# Substitutions in a minibinder for a sunflower zinc-binding domain protein

The target is the reverse transcriptase zinc-binding domain-containing protein of Helianthus annuus, or possibly one domain of it.

Target sequence: MLNLEIESINGMSIGFSPIRRGVPFSDCLCSRCGMGAEDPDHIFIGCLWARSIWWSILVWMRISFPVDIVNINELMVYIHKQPGSSRWKRVVYTVALATIWRLWNARNEMIFNGRFIPVSSTVDLIKEDAFLWLNNRSNIKSLSWENWGMFDISCLM

Starting binder sequence: SEEEQIKKLEKILEKRFEEVMEEKGITDENLDMSGLASILFILYKEEIEGGSPYSDKVIKKALPRIFLKAADKIMQ

Predicted starting complex, target first:
């Protein structure tokens, strides 16, 4: 029910202003999917490539993919509101943050280094980052890498 | 050491993050994920184009810490 519609604040002057001279952000189609303008919502959720990554991550966590969401702030609210224990919610939130981070990083690799990172590699990196972040930030020490690969967090439930 | 470089850069980036927010008229109350992503892009671009004394590896290890702190505030 809670709707965090803040697109008017972010979609205009704040959300995606190009700073670097000679690096166009809005005058090209997305280099990842070839469709849509390159703005924050497209980069993080609208792009087919980004949606493939989210689909893989959400399936791994056993969360339904919200096919109608195309706004990153709405997506984060959707993920944050998934039912579960506080520890489960913390894990899911951390994975979502790692996903955002790796989508951001993959775009920068293309823009600044001309390097395309495949979906499967990006998913692996997300899982690695999230595992590391949980161990370092949340003091969750009972989670093994082997169980993590299967999203077996029963020890936290 | 690399960890010392990461911590030093993190502090520099935290200060720059706040400066960019001020320059763009962004407050804690209106910062969202789209804005956060845009600020991090600015910080990264400034470092790699501005002749940073830090390696790309160090930059990419310091930036996630800034991202996580800001994201926690946004989603609180």
């Amino acid at each position: 029910m809670l709707n965090l519609e803040i697109e008017s604040i972010n979609g205009m002057s704040i959300g995606f202003s190009p700073i670097r001279r000679g690096v166009p952000f809005s005058d090209c189609l997305c280099s990842r999917c070839g469709m849509g303008a390159e703005d924050p919502d497209h980069i993080f959720i609208g792009c087919l490539w980004a949606r493939s990554i989210w689909w893989s991550i959400l399936v791994w966590m056993r969360i339904s993919f919200p096919v109608d969401i195309v706004n990153i702030n709405e997506l984060m609210v959707y993920i944050h509101k998934q039912p579960g224990s506080s520890r489960w919610k913390r894990v899911v939130y951390t994975v979502a943050l790692a996903t955002i981070w790796r989508l951001w990083n993959a775009r920068n690799e293309m823009i600044f280094n001309g390097r395309f990172i495949p979906v499967s590699s990006t998913v692996d990196l997300i899982k690695e980052d999230a595992f590391l972040w949980l161990n370092n930030r949340s003091n969750i020490k009972s989670l093994s890498w082997e169980n993590w690969g299967m999203f077996d967090i029963s020890c936290l439930m | 050491s690399e960890e010392e470089q990461i911590k030093k850069l993190e502090k520099i980036l935290e200060k720059r993050f706040e400066e960019v927010m001020e320059e763009k008229g962004i407050t804690d109350e209106n910062l969202d994920m789209s804005g956060l992503a845009s600020i991090l892009f600015i910080l990264y671009k400034e470092e790699i184009e501005g002749g940073s004394p830090y390696s790309d590896k160090v930059i990419k290890k310091a930036l996630p810490r800034i991202f996580l702190k800001a994201a926690d505030k946004i989603m609180q």

All structures and binding effects described here come from computation, not experiment.

## 1. Gly35→Lys

This mutant scores far below the starting binder, which is the current lead. Neither glycine nor lysine at this helix 2 position touches the target consistently, so direct contacts do not explain the drop. The binder shifts, and its Asp72 loses a hydrogen bond to target Tyr93.

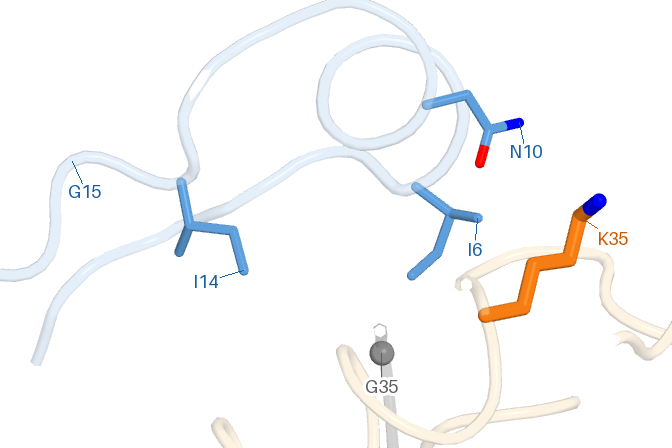
Gly35→Lys near target Ile6, Asn10, Ile14 and Gly15, with the old side chain gray, the new one orange and target residues blue. Only one of the repeated predictions is pictured each time, with dashes for its possible hydrogen bonds; the text goes by what most predictions agree on, which may be fewer bonds.

## 2. Ile48→Pro and Glu49→Ser

The pair is predicted to weaken binding. Binder Ile48 rests against target Phe112 and Glu49 grazes it, but neither replacement keeps contact. Proline lacks a backbone NH and may distort helix 2. The binder moves, breaking the salt bridge from its Lys60 to target Glu109.

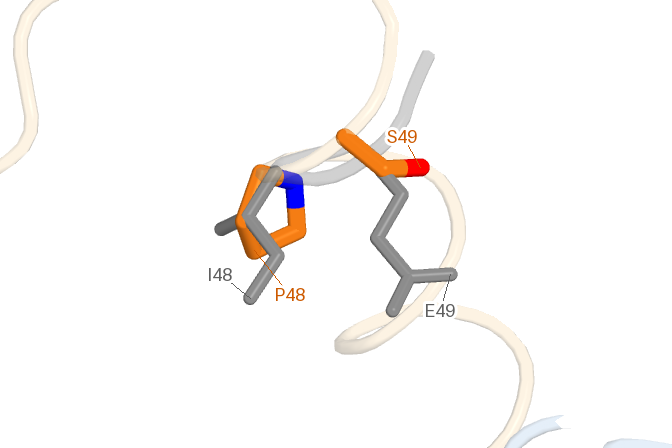
Ile48→Pro and Glu49→Ser, with the old binder overlaid on the new pose and no target residue near enough to draw.

## 3. Glu49→Ile and Phe67→Ile

A large predicted weakening of binding follows, and the binder cannot be placed reliably. In the current lead, Phe67 on helix 3 sits against target Leu97, Ile100 and Trp101. Isoleucine may be too small for this hydrophobic patch, though the other substitution could contribute.

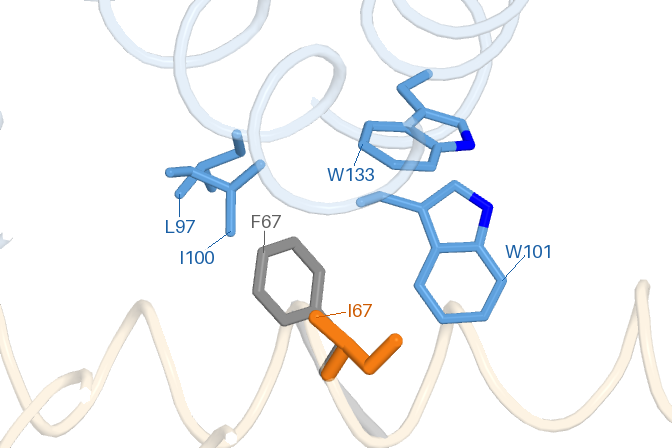
Phe67→Ile overlaid on the earlier pose, with target Leu97, Ile100, Trp101 and Trp133.

## 4. Glu49→Arg and Ala71→Met

The mutant scores far below the current lead. Binder Arg49 gains a hydrogen bond to the backbone of target Phe112, and Met71 keeps alanine's contacts with target Tyr93 and Leu97. However, the binder shifts, and its Asp32 and Met33 lose their hydrogen bonds to target Asn73. The bulkier methionine may be pushing it aside.

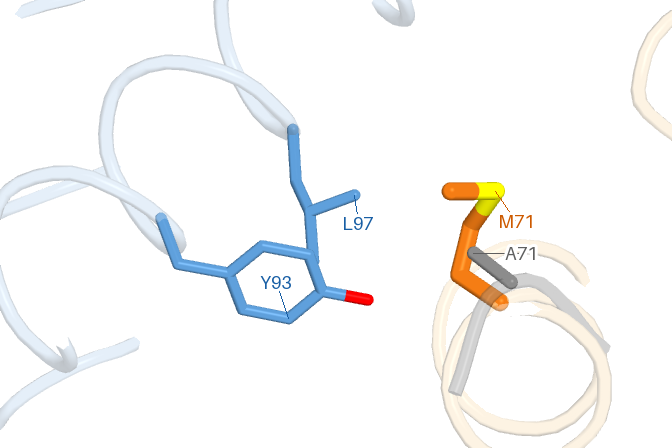
Ala71→Met beside target Tyr93 and Leu97.

## 5. Phe41→Trp and Glu49→Gln

Together these are predicted to weaken binding. Binder Phe41 touches target Asn108 and Phe112, and the larger tryptophan adds Phe16, Trp104 and Arg107. Binder Gln49 only brushes target Ser17 and Ile19. The contacts leave the decline unexplained, and show that touching more residues need not help.

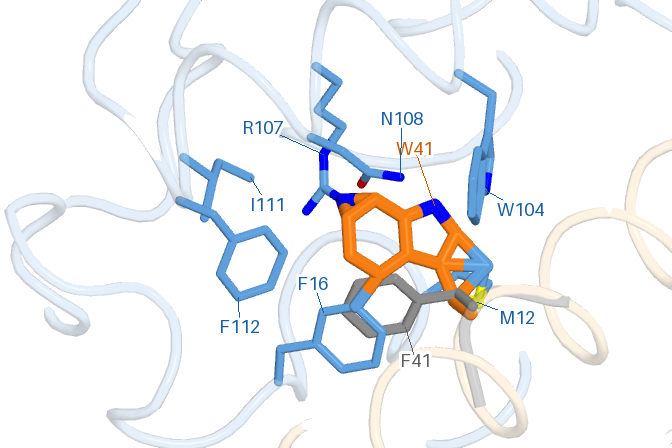
Phe41→Trp with the old binder overlaid on the new pose, among target Phe16, Trp104, Arg107, Asn108 and Phe112.

## 6. Lys45→Glu

Reversing this charge gives a mutant that scores below the current lead. Both side chains lie against target Phe112, so no lost contact accounts for the result.

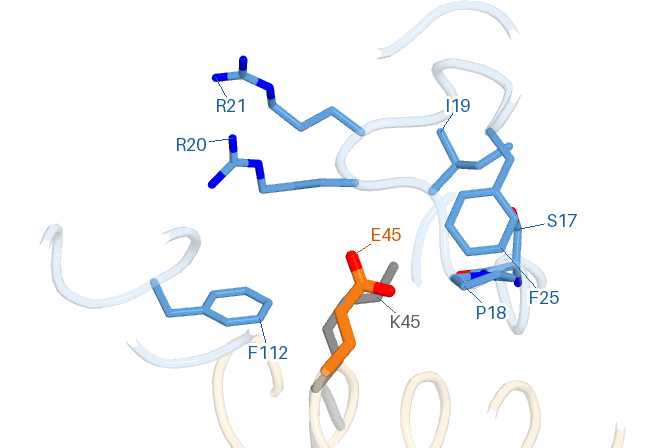
Lys45→Glu near target Ser17 to Arg21, Phe25 and Phe112.

## 7. Gly35→Leu and Phe67→Val

These substitutions are predicted to weaken binding greatly, and no dependable complex emerges. Valine probably covers too little of the target patch that binder Phe67 occupies. Replacing Gly35 was costly by itself in mutant 1, however, so either change could be responsible.

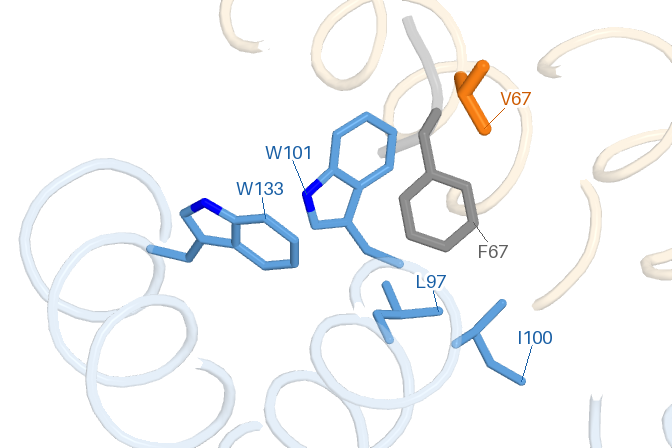
Phe67→Val overlaid on the earlier pose, with target Leu97, Ile100, Trp101 and Trp133.

## 8. Leu40→Pro and Met75→Glu

This combination scores below the current lead, and the binder docks differently. Proline in helix 2 gives up leucine's contact with target Trp104. Binder Met75 nestles among target Met76, His80 and Tyr93, whereas glutamate forms salt bridges with target Arg87 and Arg90. The new charge pairs apparently do not repay the lost hydrophobic packing.

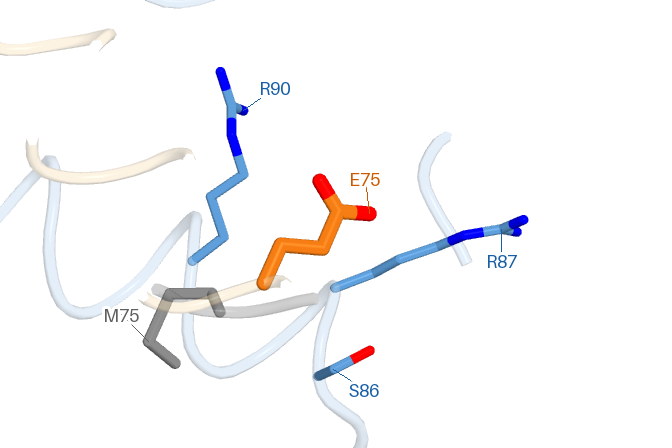
Met75→Glu with the old binder overlaid on the new pose, beside target Ser86, Arg87 and Arg90.

## 9. Ala37→Leu

The substitution is predicted to strengthen binding, and this mutant becomes the current lead. Alanine touches only target Phe44, while leucine also reaches Ile100, plausibly filling spare hydrophobic space. As the binder resettles, its Met33 also meets target Ile100, Ser34 forms a backbone hydrogen bond with target Asn73, and Lys45 contacts target Ile14.

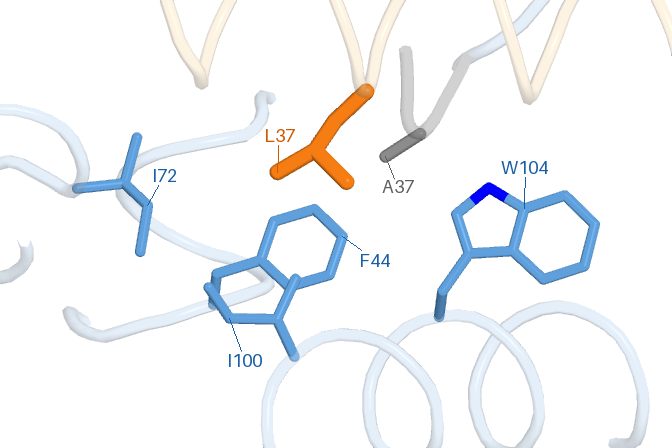
Ala37→Leu among target Phe44, Ile72, Ile100 and Trp104.

## 10. Lys60→Glu and Leu68→Glu

The double mutant scores far below the current lead, which now carries Leu37. Binder Glu60 cannot keep lysine's salt bridge to the acidic target Glu109. Binder Glu68 pairs with target Arg137 and still touches Trp133, but loses leucine's contact with Leu97. A charge beside these nonpolar residues may cost more than the salt bridge returns.

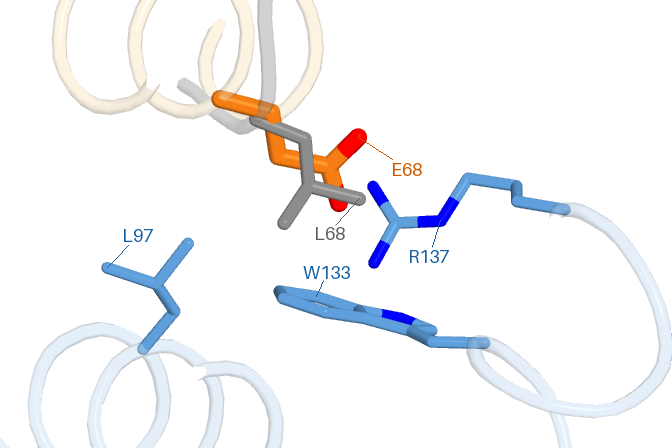
Leu68→Glu beside target Leu97, Trp133 and Arg137.

## 11. Phe41→Tyr

This mutant scores about level with the current lead and is not kept. In the lead, binder Phe41 touches target Phe16, Phe44, Trp104, Arg107 and Asn108; tyrosine leans on Phe112 instead. The two aromatic arrangements seem to serve equally well.

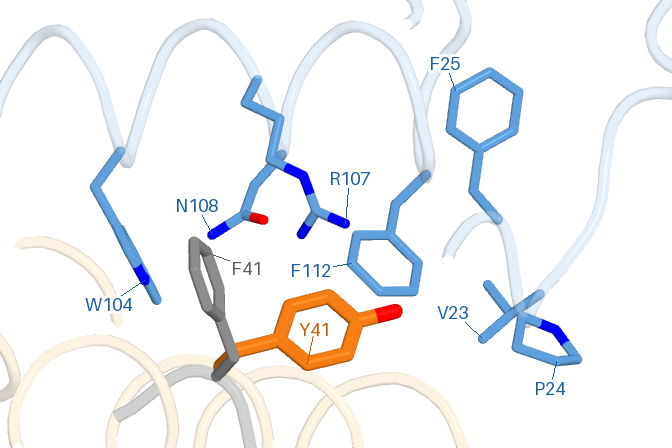
Phe41→Tyr near target Phe25, Trp104, Arg107, Asn108 and Phe112.

## 12. Asp32→Asn

Predicted binding is essentially unchanged, so the current lead stays. This binder loop residue still touches target Asn73 but loses its hydrogen bond to it. Binder Ser34 gains one to the same residue, which may compensate.

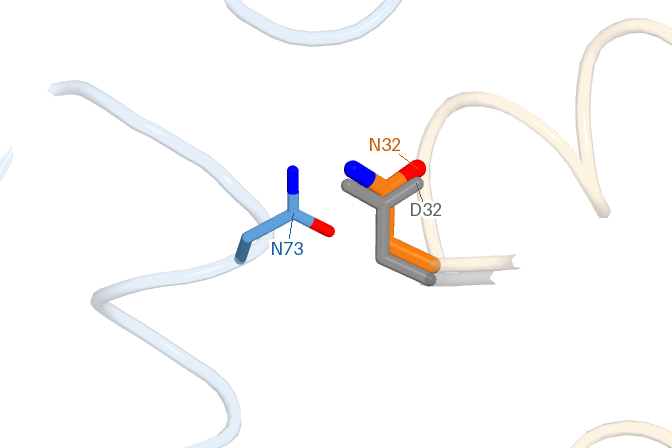
Asp32→Asn beside target Asn73.

## 13. Lys45→Glu and Ile48→Leu

The pair scores roughly even with the current lead and is not adopted. Binder Leu48 preserves the contact with target Phe112, while Glu45 leaves target Ile14 and just skims Arg20. Binder Asp72 loses its hydrogen bonds to target Tyr93 without an overall penalty. Lys45→Glu was unfavorable in mutant 6, so its effect may depend on the residues around it.

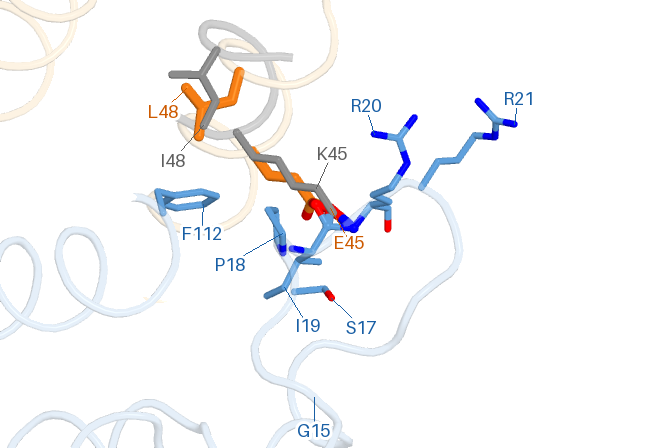
Lys45→Glu and Ile48→Leu near target Ser17 to Arg21 and Phe112.

## 14. Met33→Gln

This single substitution is predicted to weaken binding sharply. Glutamine keeps the backbone hydrogen bond to target Asn73 and the contact with Met76, but no longer meets Ile100, and the binder shifts. Although similar to methionine in length, it ends in a polar amide that probably suits this hydrophobic site poorly.

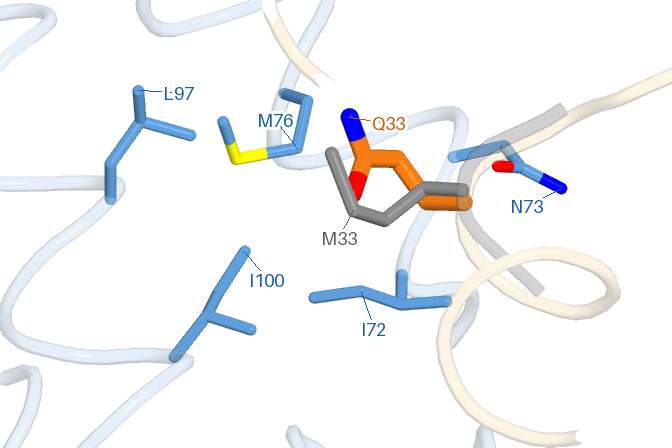
Met33→Gln among target Ile72, Asn73, Met76, Leu97 and Ile100.

## 15. Asp72→Ile

The result scores far below the current lead. Binder Asp72 forms hydrogen bonds with target Tyr93 and a salt bridge with Arg137; isoleucine makes neither, and the binder slips. Since mutant 13 tolerates losing the hydrogen bonds, the salt bridge may matter more.

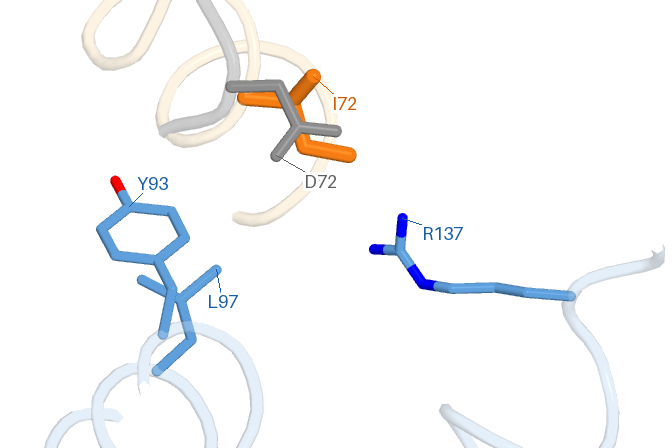
Asp72→Ile near target Tyr93, Leu97 and Arg137.

## 16. Met33→Pro

Proline here is predicted to weaken binding severely, leaving no trustworthy placement of the binder. It likely cannot reach target Met76 and Ile100 as methionine does, and it has no backbone NH to offer target Asn73.

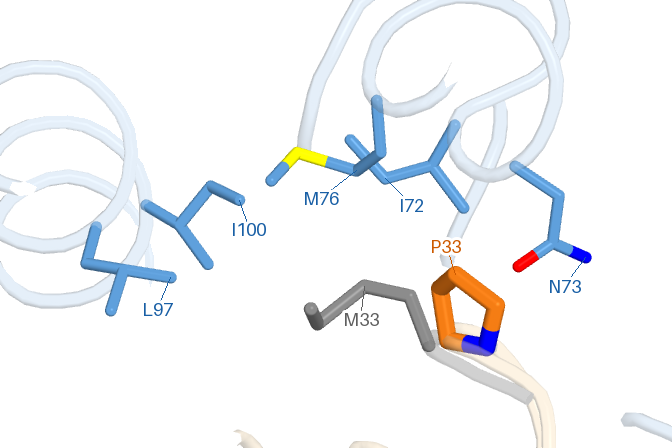
Met33→Pro overlaid on the earlier pose, with target Ile72, Asn73, Met76, Leu97 and Ile100.

## 17. Lys45→Leu and Asp72→Thr

This mutant scores far below the current lead. Binder Leu45 loses lysine's contact with target Ile14. Binder Thr72, polar but uncharged, gives up the bonds to target Tyr93 and hardly reaches Arg137. That fits a need for an acid at position 72, although the two effects cannot be separated here.

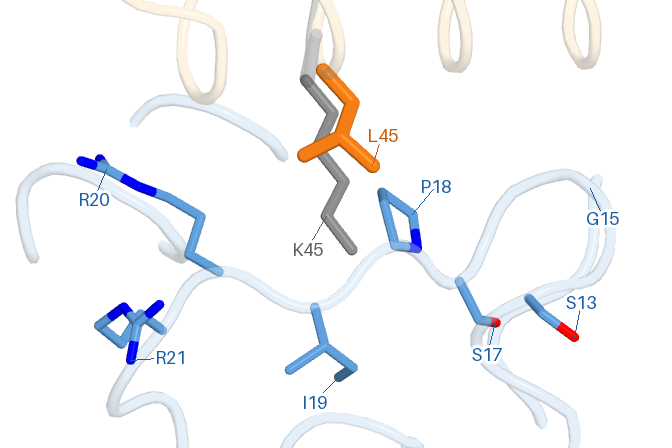
Lys45→Leu near target Ser13, Gly15 and Ser17 to Arg21.

## 18. Ser38→Thr and Tyr44→Trp

Weaker binding is predicted for this pair. Binder position 38 makes only glancing contacts with either side chain, and Trp44 meets the same target residues as tyrosine: Trp104, Asn108 and Phe112. The binder nevertheless shifts, perhaps to accommodate the added bulk, and its Ile48 comes away from target Phe112.

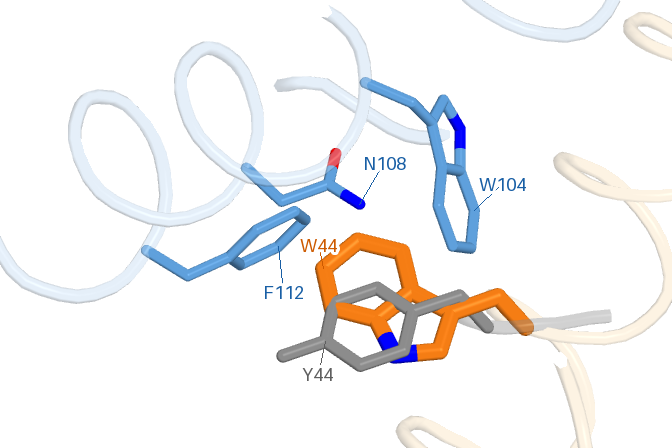
Tyr44→Trp against target Trp104, Asn108 and Phe112.

## 19. Phe41→Tyr and Pro64→Leu

The mutant scores far above the current lead and replaces it. Binder Tyr41 trades phenylalanine's contacts for target Phe25 and Phe112. Binder Pro64 touches only target Trp101, while leucine spans Trp101 and Trp133 and may also make helix 3 more regular. Because Phe41→Tyr alone is neutral in mutant 11, Leu64 probably drives the gain, by itself or together with Tyr41.

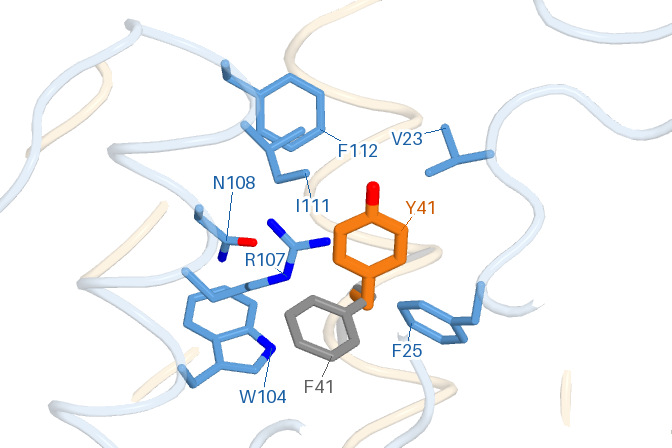
Phe41→Tyr near target Phe25, Trp104, Arg107, Asn108 and Phe112.

## The final design

The best design overall carries Ala37→Leu, Phe41→Tyr and Pro64→Leu. It scores far above the starting binder, and its interface is predicted with confidence.

Final sequence: SEEEQIKKLEKILEKRFEEVMEEKGITDENLDMSGLLSILYILYKEEIEGGSPYSDKVIKKALLRIFLKAADKIMQ

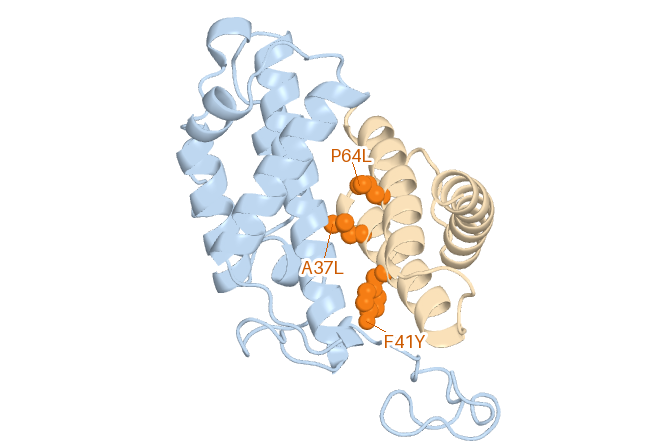
The final complex, with the target pale blue, the binder pale orange and the substituted side chains as orange spheres.

## What the predictions favor for this target

The predictions favor a broad hydrophobic face on binder helices 2 and 3. Met33, Leu37 and Phe67 converge on target Ile100, and Leu64 and Leu68 extend the coverage across target Trp101, Trp133 and Leu97. Binder Leu40 and Tyr44 meet target Trp104, while Met75 rests by target Met76 and Tyr93. Binder position 41 accepts phenylalanine or tyrosine, and position 48 appears to accept isoleucine or leucine against target Phe112.

Polar partners complete the interface. An acid is favored at binder position 72, facing target Arg137. The best design also keeps Lys60 opposite target Glu109, and hydrogen bonds from binder residues 32 to 34 to target Asn73.

The clearest things to avoid are glutamine or proline at binder position 33, lysine at 35 and loss of the charge at 72. Paired substitutions argue, less directly, against shrinking Phe67, enlarging Ala71, using tryptophan at 41 or 44, putting proline within helix 2, and trading hydrophobic contacts for salt bridges. The predicted gains come with leucines that reach additional nonpolar target surface.